# Side-chain substitutions in a nanobody modelled against a ketosteroid isomerase-related protein

The target is a ketosteroid isomerase-related protein from Betaproteobacteria, possibly a single domain of it: MSLHADQSTDVITRFNLAFQQYTPDALPALLAEHCVLENTSAGPNGLRHVGRAACLAVWQAIAADRGGRFELEEVIALGDTTLIYWCYHRISPASSTRGVNIMRVQDGLIVDARGYVKAG

The starting nanobody: EVQLVESGGGLVQPGGSLRLSCAASGRTSSILLMAWFRQAPGQEREFVAGILWSDGEPLYADSVRGRFTNSRDNSKNTLYLQMNSLRAEDTAVYYCAALLLRRPGDSDALVARYYWGQGTLVTVSS

The predicted pose of the binder on its target:
Amino acid sequence: MSLHADQSTDVITRFNLAFQQYTPDALPALLAEHCVLENTSAGPNGLRHVGRAACLAVWQAIAADRGGRFELEEVIALGDTTLIYWCYHRISPASSTRGVNIMRVQDGLIVDARGYVKAG
Amino acid sequence: EVQLVESGGGLVQPGGSLRLSCAASGRTSSILLMAWFRQAPGQEREFVAGILWSDGEPLYADSVRGRFTNSRDNSKNTLYLQMNSLRAEDTAVYYCAALLLRRPGDSDALVARYYWGQGTLVTVSS
């Protein structure tokens, strides 16, 4: 059976590259107008960011930040749902955080994302 | 599986040029992206340049834009990196990487991860 990249894996590949290349301007084309992000921030529900502009404010800041380095560990895609396993390295002071984002893609656009970090 | 073999590294003076190649063999129809990364001593591995396999779009880190050119030869499953105007800070081991999509067993899930070549050393010094 031949494997073919679907629309979701193409969108997620481009999403991850924005962080690897530090190209925040590549992100707006990937997000639905009503995208919702539940970020890795502390709090009972994480910090929810509703709408494309709010999600971009979070993600573009990370993608532009050369004080960090995004490392992709693995992507697992099933239907419209994609799990992004990642490690994020801070350069000064040096630290690493591992996490997973659960992404949903509909009609070639990211519509929902939830981020979780590995504790301790 | 894909196997990646780099070549073309060597010693070159500042301002010089080198051409790296990476031959991919095996299941190349599952490639999402092929890319070059580099790692200098005491540094973390960093993205240099890549090509999205679906449409051939070339991608570059800012530090090499205008000096390095990525290209591919689909008939030979080979990725090239033309490195011009080399500087001392370009000294590193250069790794070819492929982001491969595969289906483990008969799973409904697809998995993508990077697979790496062994690296080729580029030294830029007078």

The site spans a helical face of the target, including Ala5, Thr9, Arg14, Leu17, Gln20 and Gln21, and a neighbouring strand running through Glu74, Val75 and Ala77. The binder's CDR1 and CDR2 lie against the helical face, while CDR3 pairs with the strand through backbone hydrogen bonds. Binder framework residues Glu44 and Asp62 form salt bridges with target Arg69 and Arg66.

All structures and outcomes here come from computation, and no affinity has been measured. Each step is compared with the parent sequence, the best design up to that point. Substitutions are always in the binder, and numbering is sequential along each chain rather than following an antibody scheme.

## Step 1: Leu59 to Thr, Ala112 to Met

The Thr59/Met112 variant is predicted to bind more tightly. In CDR2, Leu59 rests against target Leu17 and Gln21; threonine gives up the former but adds a hydrogen bond to the latter. In CDR3, Met112 keeps alanine's backbone hydrogen bond to target Val75, and its longer side chain packs against that valine and target Thr9. Either change could account for the result, and both enter the parent sequence.

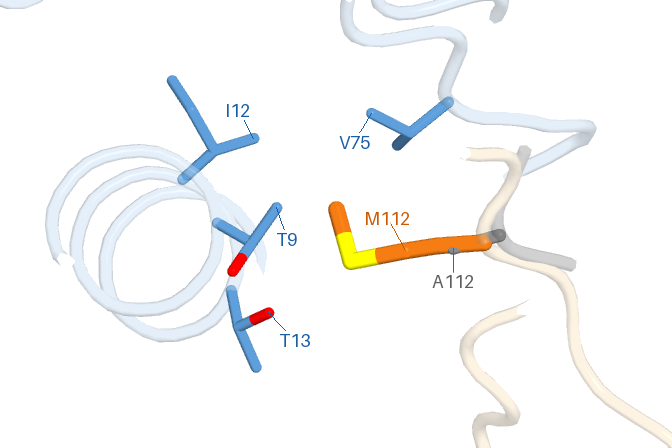
Ala112 to Met beside target Thr9, Ile12, Thr13 and Val75, with the old side chain gray, the new one orange and target residues blue. In every panel, a dashed line is a polar contact in that particular model; only those that persist from model to model count as bonds in the text.

## Step 2: Thr59 to Leu, Ala109 to Ile, Met112 to Ala

Restoring Leu59 and Ala112 while adding Ile109 is predicted to weaken binding. The hydrogen bond to target Gln21 disappears, as does the side-chain packing on target Thr9 and Val75. Ile109 in CDR3, like alanine, only grazes target Ile76, Ala77 and Leu78, so the reversions are the likelier cause. The parent sequence stands.

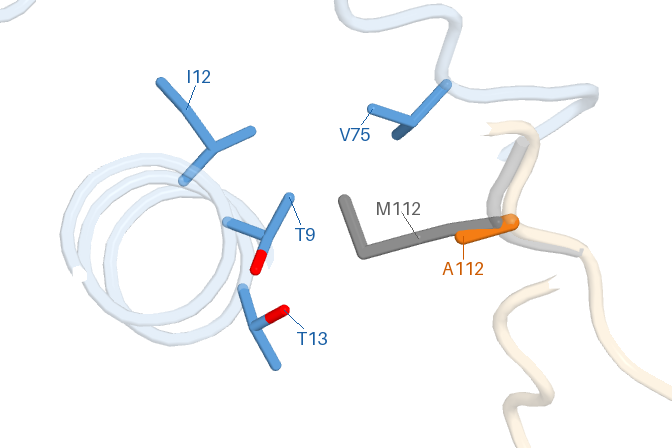
Met112 to Ala, with target Thr9, Ile12, Thr13 and Val75.

## Step 3: Leu33 to Pro, Leu101 to Ile, Asp108 to Gln

Pro33, Ile101 and Gln108 together give a large predicted loss and are discarded. In the parent, Leu33 of CDR1 contacts target Leu17, Leu101 of CDR3 contacts target Leu3, and Asp108 skims target Ala77 and Leu78. The variant cannot be placed reliably, so its contacts are unknown. Proline may distort CDR1, though its effect is not isolated.

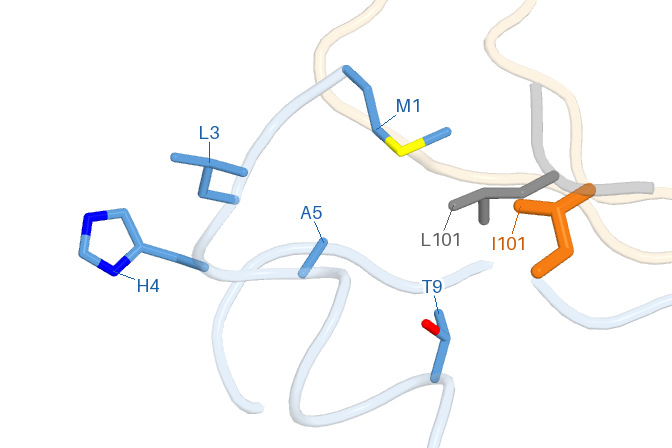
Leu101 to Ile, with target Leu3, Ala5 and Thr9.

## Step 4: Thr59 to Ile, Leu101 to Tyr

The Ile59/Tyr101 pair is predicted to diminish binding sharply and is dropped. No dependable complex emerges. Isoleucine lacks the hydroxyl that Thr59 offers target Gln21, and a tyrosine ring may fit poorly where Leu101 meets target Leu3.

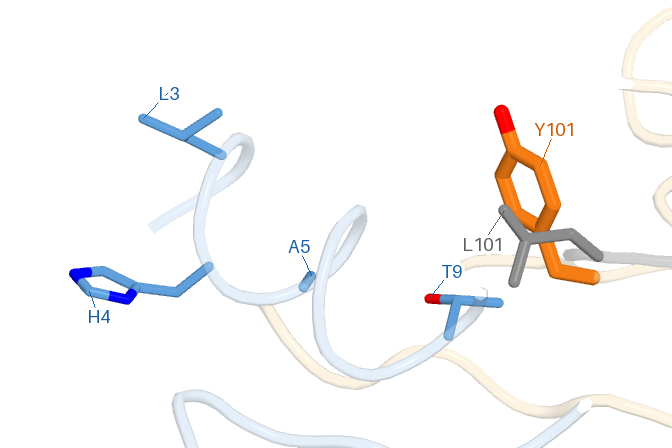
Leu101 to Tyr, with target Leu3, His4, Ala5 and Thr9.

## Step 5: Leu33 to Met, Arg113 to Ser

With Met33 and Ser113, the nanobody is predicted to bind far more weakly, and the parent is kept. The binding mode becomes uncertain. Methionine preserves the hydrophobic character facing target Leu17, whereas serine cannot reproduce the packing and salt bridge between CDR3's Arg113 and target Glu74. That makes serine the more plausible cause.

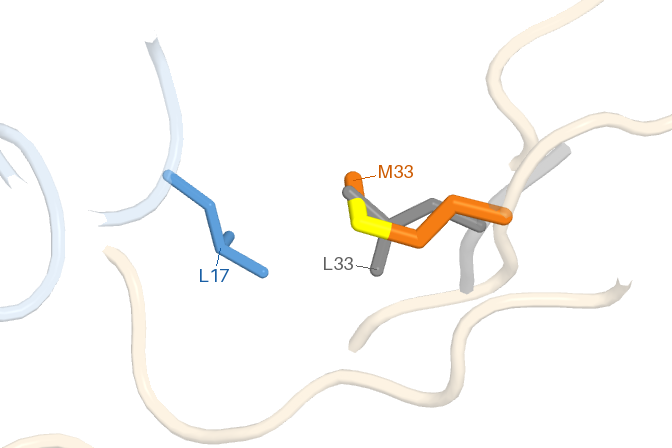
Leu33 to Met, with target Leu17.

## Step 6: Leu110 to Tyr, Tyr114 to Val

A large predicted loss follows from Tyr110 with Val114, both in CDR3, and neither is retained. The model finds no trustworthy arrangement. Leu110 bonds to target Ala77 through its backbone, which tyrosine could in principle also do. Valine, however, has neither the hydroxyl nor the reach with which Tyr114 hydrogen-bonds to target Gln20 and packs against target Leu72.

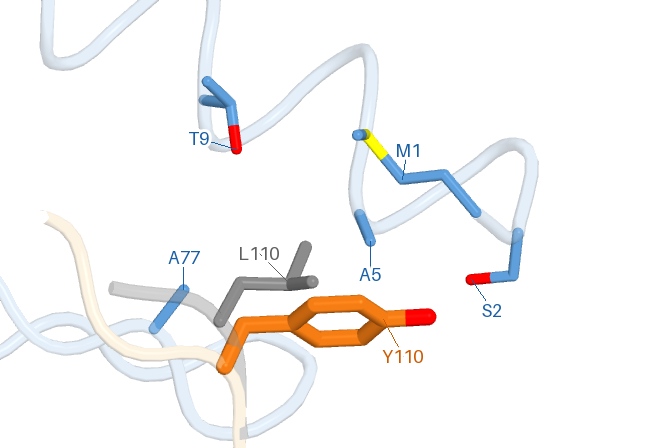
Leu110 to Tyr, with target Ala5, Thr9 and Ala77.

## Step 7: Ser54 to Thr, Arg103 to His

Introducing Thr54 and His103 is predicted to diminish binding, leaving the parent in place. In CDR2, position 54 trades a glancing contact with target Arg14 for one with target Asp10. In CDR3, Arg103 lies against target Leu3, while the shorter histidine only brushes target Met1. A new hydrogen bond from the backbone of binder Tyr60 to target Gln21 apparently does not compensate.

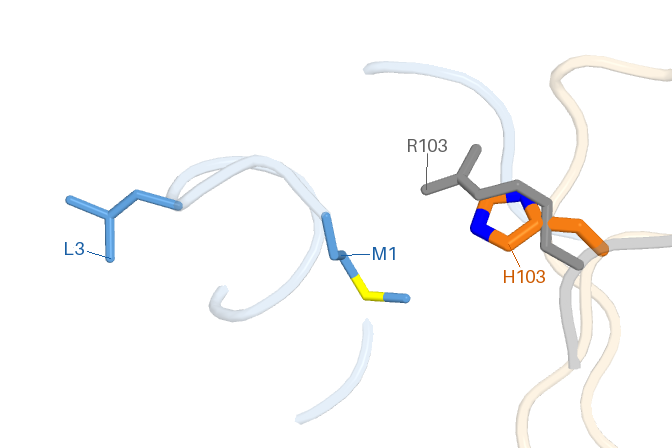
Arg103 to His, with target Met1 and Leu3.

## Step 8: Ala109 to Ser, Arg113 to Glu

The Ser109/Glu113 variant is predicted to weaken binding greatly and is set aside. Its position on the target is unresolved. Ala109 has little contact to lose, but Glu113 would replace the salt bridge to target Glu74 with a pair of negative charges, a likely source of repulsion.

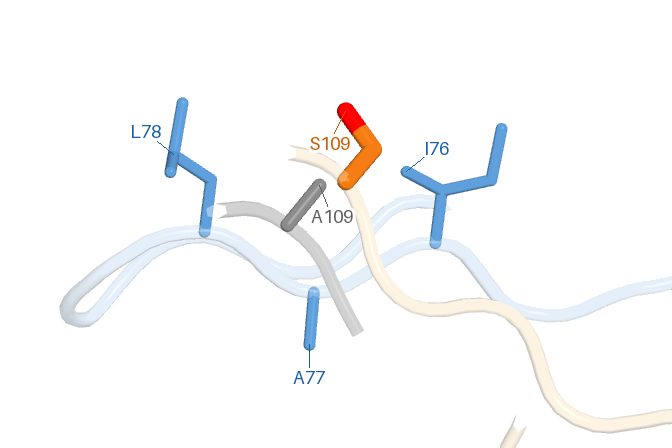
Ala109 to Ser, overlaid on the parent's pose, with target Ile76, Ala77 and Leu78.

## Step 9: Leu32 to Tyr, Leu101 to Val, Tyr114 to Met

Combining Tyr32, Val101 and Met114 produces a large predicted loss, so the parent carries on. In the parent, Leu32 of CDR1 and Leu101 cover target Ala5 and Leu3. The substitutions enlarge one side chain, shorten the other and remove the hydroxyl that Tyr114 presents to target Gln20. Without a reliable complex, the cause cannot be narrowed down.

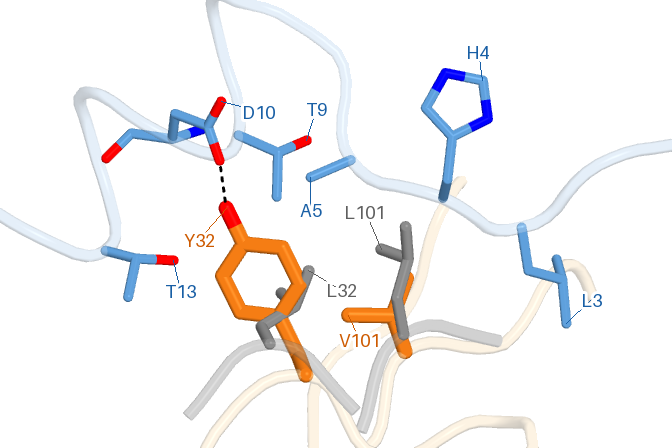
Leu32 to Tyr and Leu101 to Val, with target Leu3, Ala5, Thr9 and Thr13.

## Step 10: Arg103 to Asn, Arg113 to Met

The Asn103/Met113 design is predicted to bind much more weakly and is not kept. It too lacks a credible docked structure. Asparagine may be too short to reach target Leu3, and methionine mimics arginine's aliphatic stem without the charge that pairs with target Glu74. Serine, glutamate and methionine at 113 have now all accompanied large predicted losses, though never as lone substitutions.

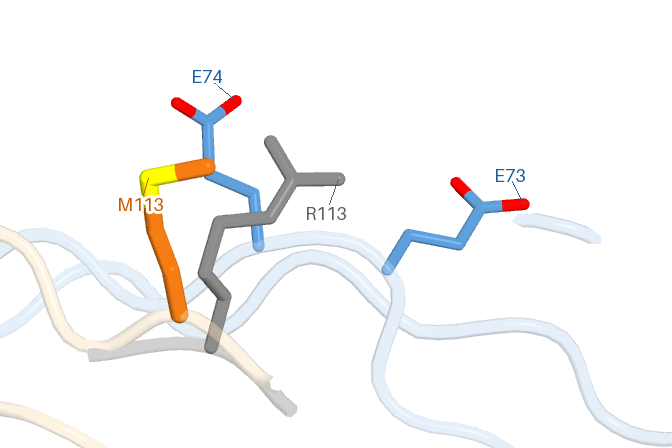
Arg113 to Met, with target Glu73 and Glu74.

## Step 11: Asp108 to Gly, Ala109 to Leu, Leu110 to Arg

Gly108, Leu109 and Arg110 are together predicted to boost binding, and all join the parent sequence. Gly108 remains marginal to the interface, while Leu109 makes a hydrophobic contact with target Leu78 that alanine barely manages.

Arg110 keeps the backbone bond to target Ala77 and packs against target Ala5 and Ala77. It also hydrogen-bonds to target Thr9 and to the backbone of target Ala5 and Gly79. A long side chain tipped with hydrogen-bond donors seems well suited to bridging helix and strand, although the individual contributions are not separated. Meanwhile, binder Leu32 shifts from target Ala5 to Thr9, and binder Leu101 leaves target Leu3.

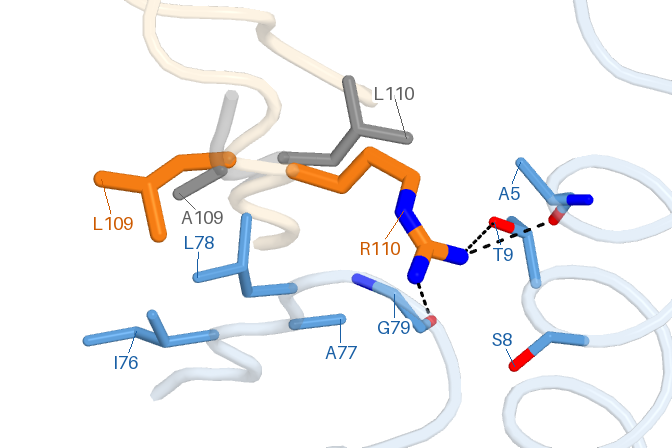
Leu110 to Arg and Ala109 to Leu, with target Ala5, Thr9, Ala77, Leu78 and Gly79.

## Step 12: Leu33 to Tyr, Ser54 to Arg, Tyr114 to Trp

The Tyr33/Arg54/Trp114 variant shows a large predicted loss and is discarded. No convincing pose is found. All three side chains grow, which could crowd target Leu17 at position 33, Asp10 and Arg14 at 54, and Gln20 and Leu72 at 114. As with valine and methionine, tryptophan also removes the tyrosine hydroxyl at 114.

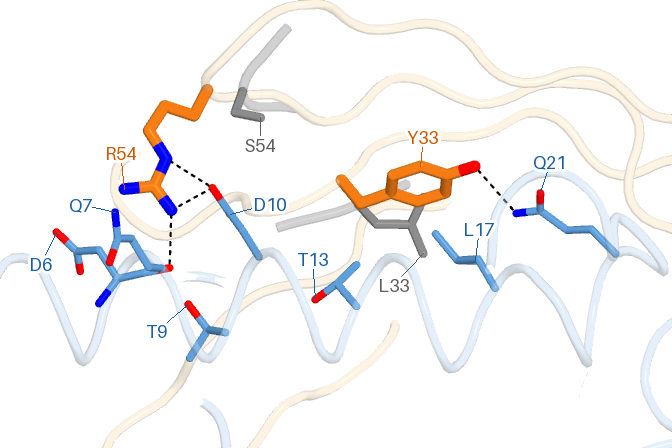
Ser54 to Arg and Leu33 to Tyr, with target Asp10, Thr13, Leu17 and Gln21.

## Step 13: Arg103 to His, Val111 to Phe

His103 with Phe111 is predicted to bind more weakly, so the parent stays. Arg103, which in this parent forms a salt bridge with target Asp6, gives way to a histidine resting on target Met1. In CDR3, Val111 contacts target Glu74, whereas phenylalanine leans on target Ile76, and binder Arg113 loses its salt bridge to target Glu74. The lost charge pairs may outweigh the new packing.

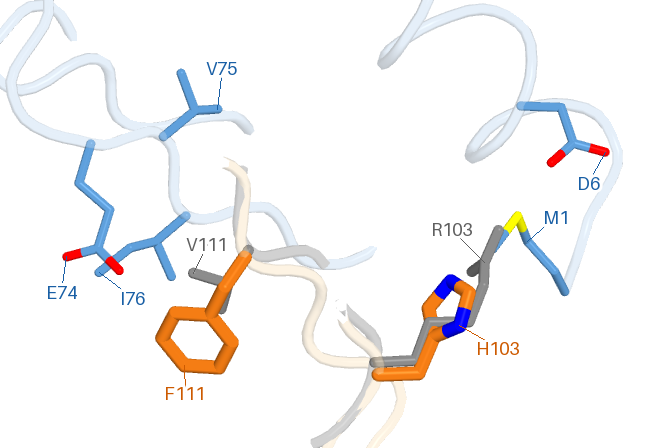
Val111 to Phe and Arg103 to His, with target Met1, Asp6, Glu74 and Ile76.

## Step 14: Thr59 to His, Gly108 to Ile

The His59/Ile108 pair gives a predicted loss and is not adopted. Locally, both look favorable: histidine keeps a hydrogen bond to target Gln21 and adds packing on target Leu17, and isoleucine reaches target Leu78. Elsewhere, some contacts form, but binder Leu32 and Arg110 lose their respective packing and hydrogen bond to target Thr9. That disturbance may matter, though the contacts give no clear explanation.

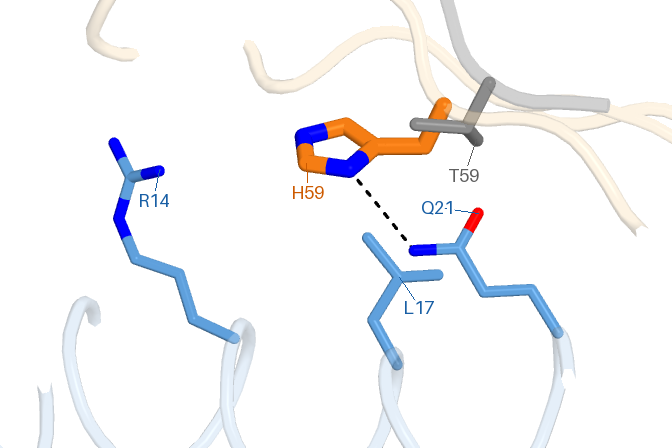
Thr59 to His, with target Arg14, Leu17 and Gln21.

## Step 15: Leu33 to Val, Trp53 to Leu

Val33 and Leu53 are predicted to strengthen binding, and both pass into the parent sequence. The smaller valine still packs against target Leu17, and neither tryptophan nor leucine at 53, in CDR2, touches the target consistently. Binder Leu32 loses its contact with target Thr9. The contacts do not explain the result; reduced bulk may let the loops settle more easily.

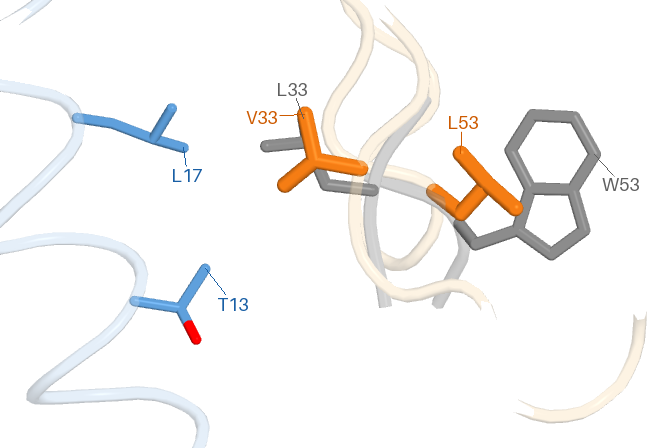
Leu33 to Val and Trp53 to Leu, with target Thr13 and Leu17.

## Step 16: Leu100 to Val, Pro104 to Phe

Val100 and Phe104 leave predicted binding essentially unchanged, and the parent is retained. Neither CDR3 position has a persistent target contact before or after substitution. Binder Glu44 loses both its packing on target His89 and an unfavorable approach to target Glu71, changes that may offset each other.

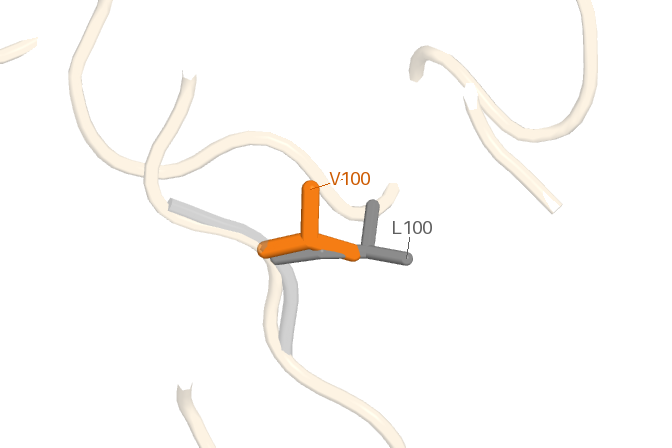
Leu100 to Val, with no target residue near enough to be drawn.

## The resulting design and the target's preferences

The best design is that of step 15: EVQLVESGGGLVQPGGSLRLSCAASGRTSSILVMAWFRQAPGQEREFVAGILLSDGEPTYADSVRGRFTNSRDNSKNTLYLQMNSLRAEDTAVYYCAALLLRRPGDSGLRVMRYYWGQGTLVTVSS

It carries Val33, Leu53, Thr59, Gly108, Leu109, Arg110 and Met112. Its interface is modelled with confidence, and it is predicted to bind far more tightly than the starting nanobody.

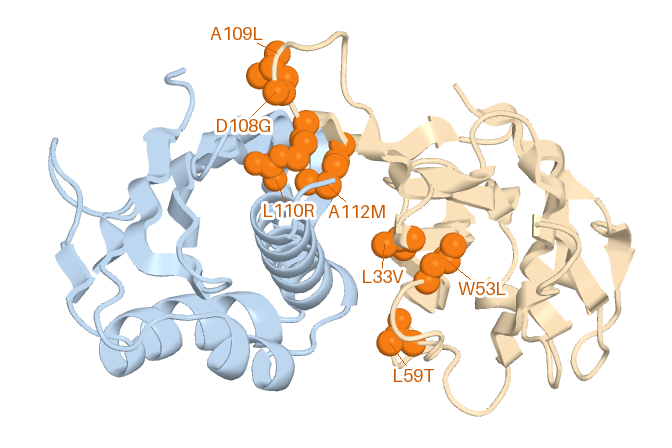
The final complex, with the target pale blue, the binder pale orange and side chains that differ from the start as orange spheres.

The predictions favor a CDR3 whose backbone pairs with target Val75 and Ala77 at binder positions 112 and 110. Around that pairing, they favor leucine at 109 against target Leu78, arginine at 110 donating hydrogen bonds between helix and strand, and a long hydrophobic methionine at 112 against target Thr9 and Val75. Arg113 beside target Glu74 and Tyr114 between target Gln20 and Leu72 appear worth preserving.

On the helical face, the preference is for a compact hydrophobic side chain at 33 against target Leu17 and a small hydrogen-bonding one at 59 facing target Gln21. Binder Asp55, Asp62 and Glu44 supply acidic partners for target Arg14, Arg66 and Arg69 throughout the start and final comparison, though they are never varied.

Because substitutions always come in groups, the cautions are inferences. The predictions disfavor replacing Leu101, Arg103, Arg113 or Tyr114, placing proline or a longer side chain at 33, and adding bulk that gains local packing at the expense of neighbouring hydrogen bonds or salt bridges.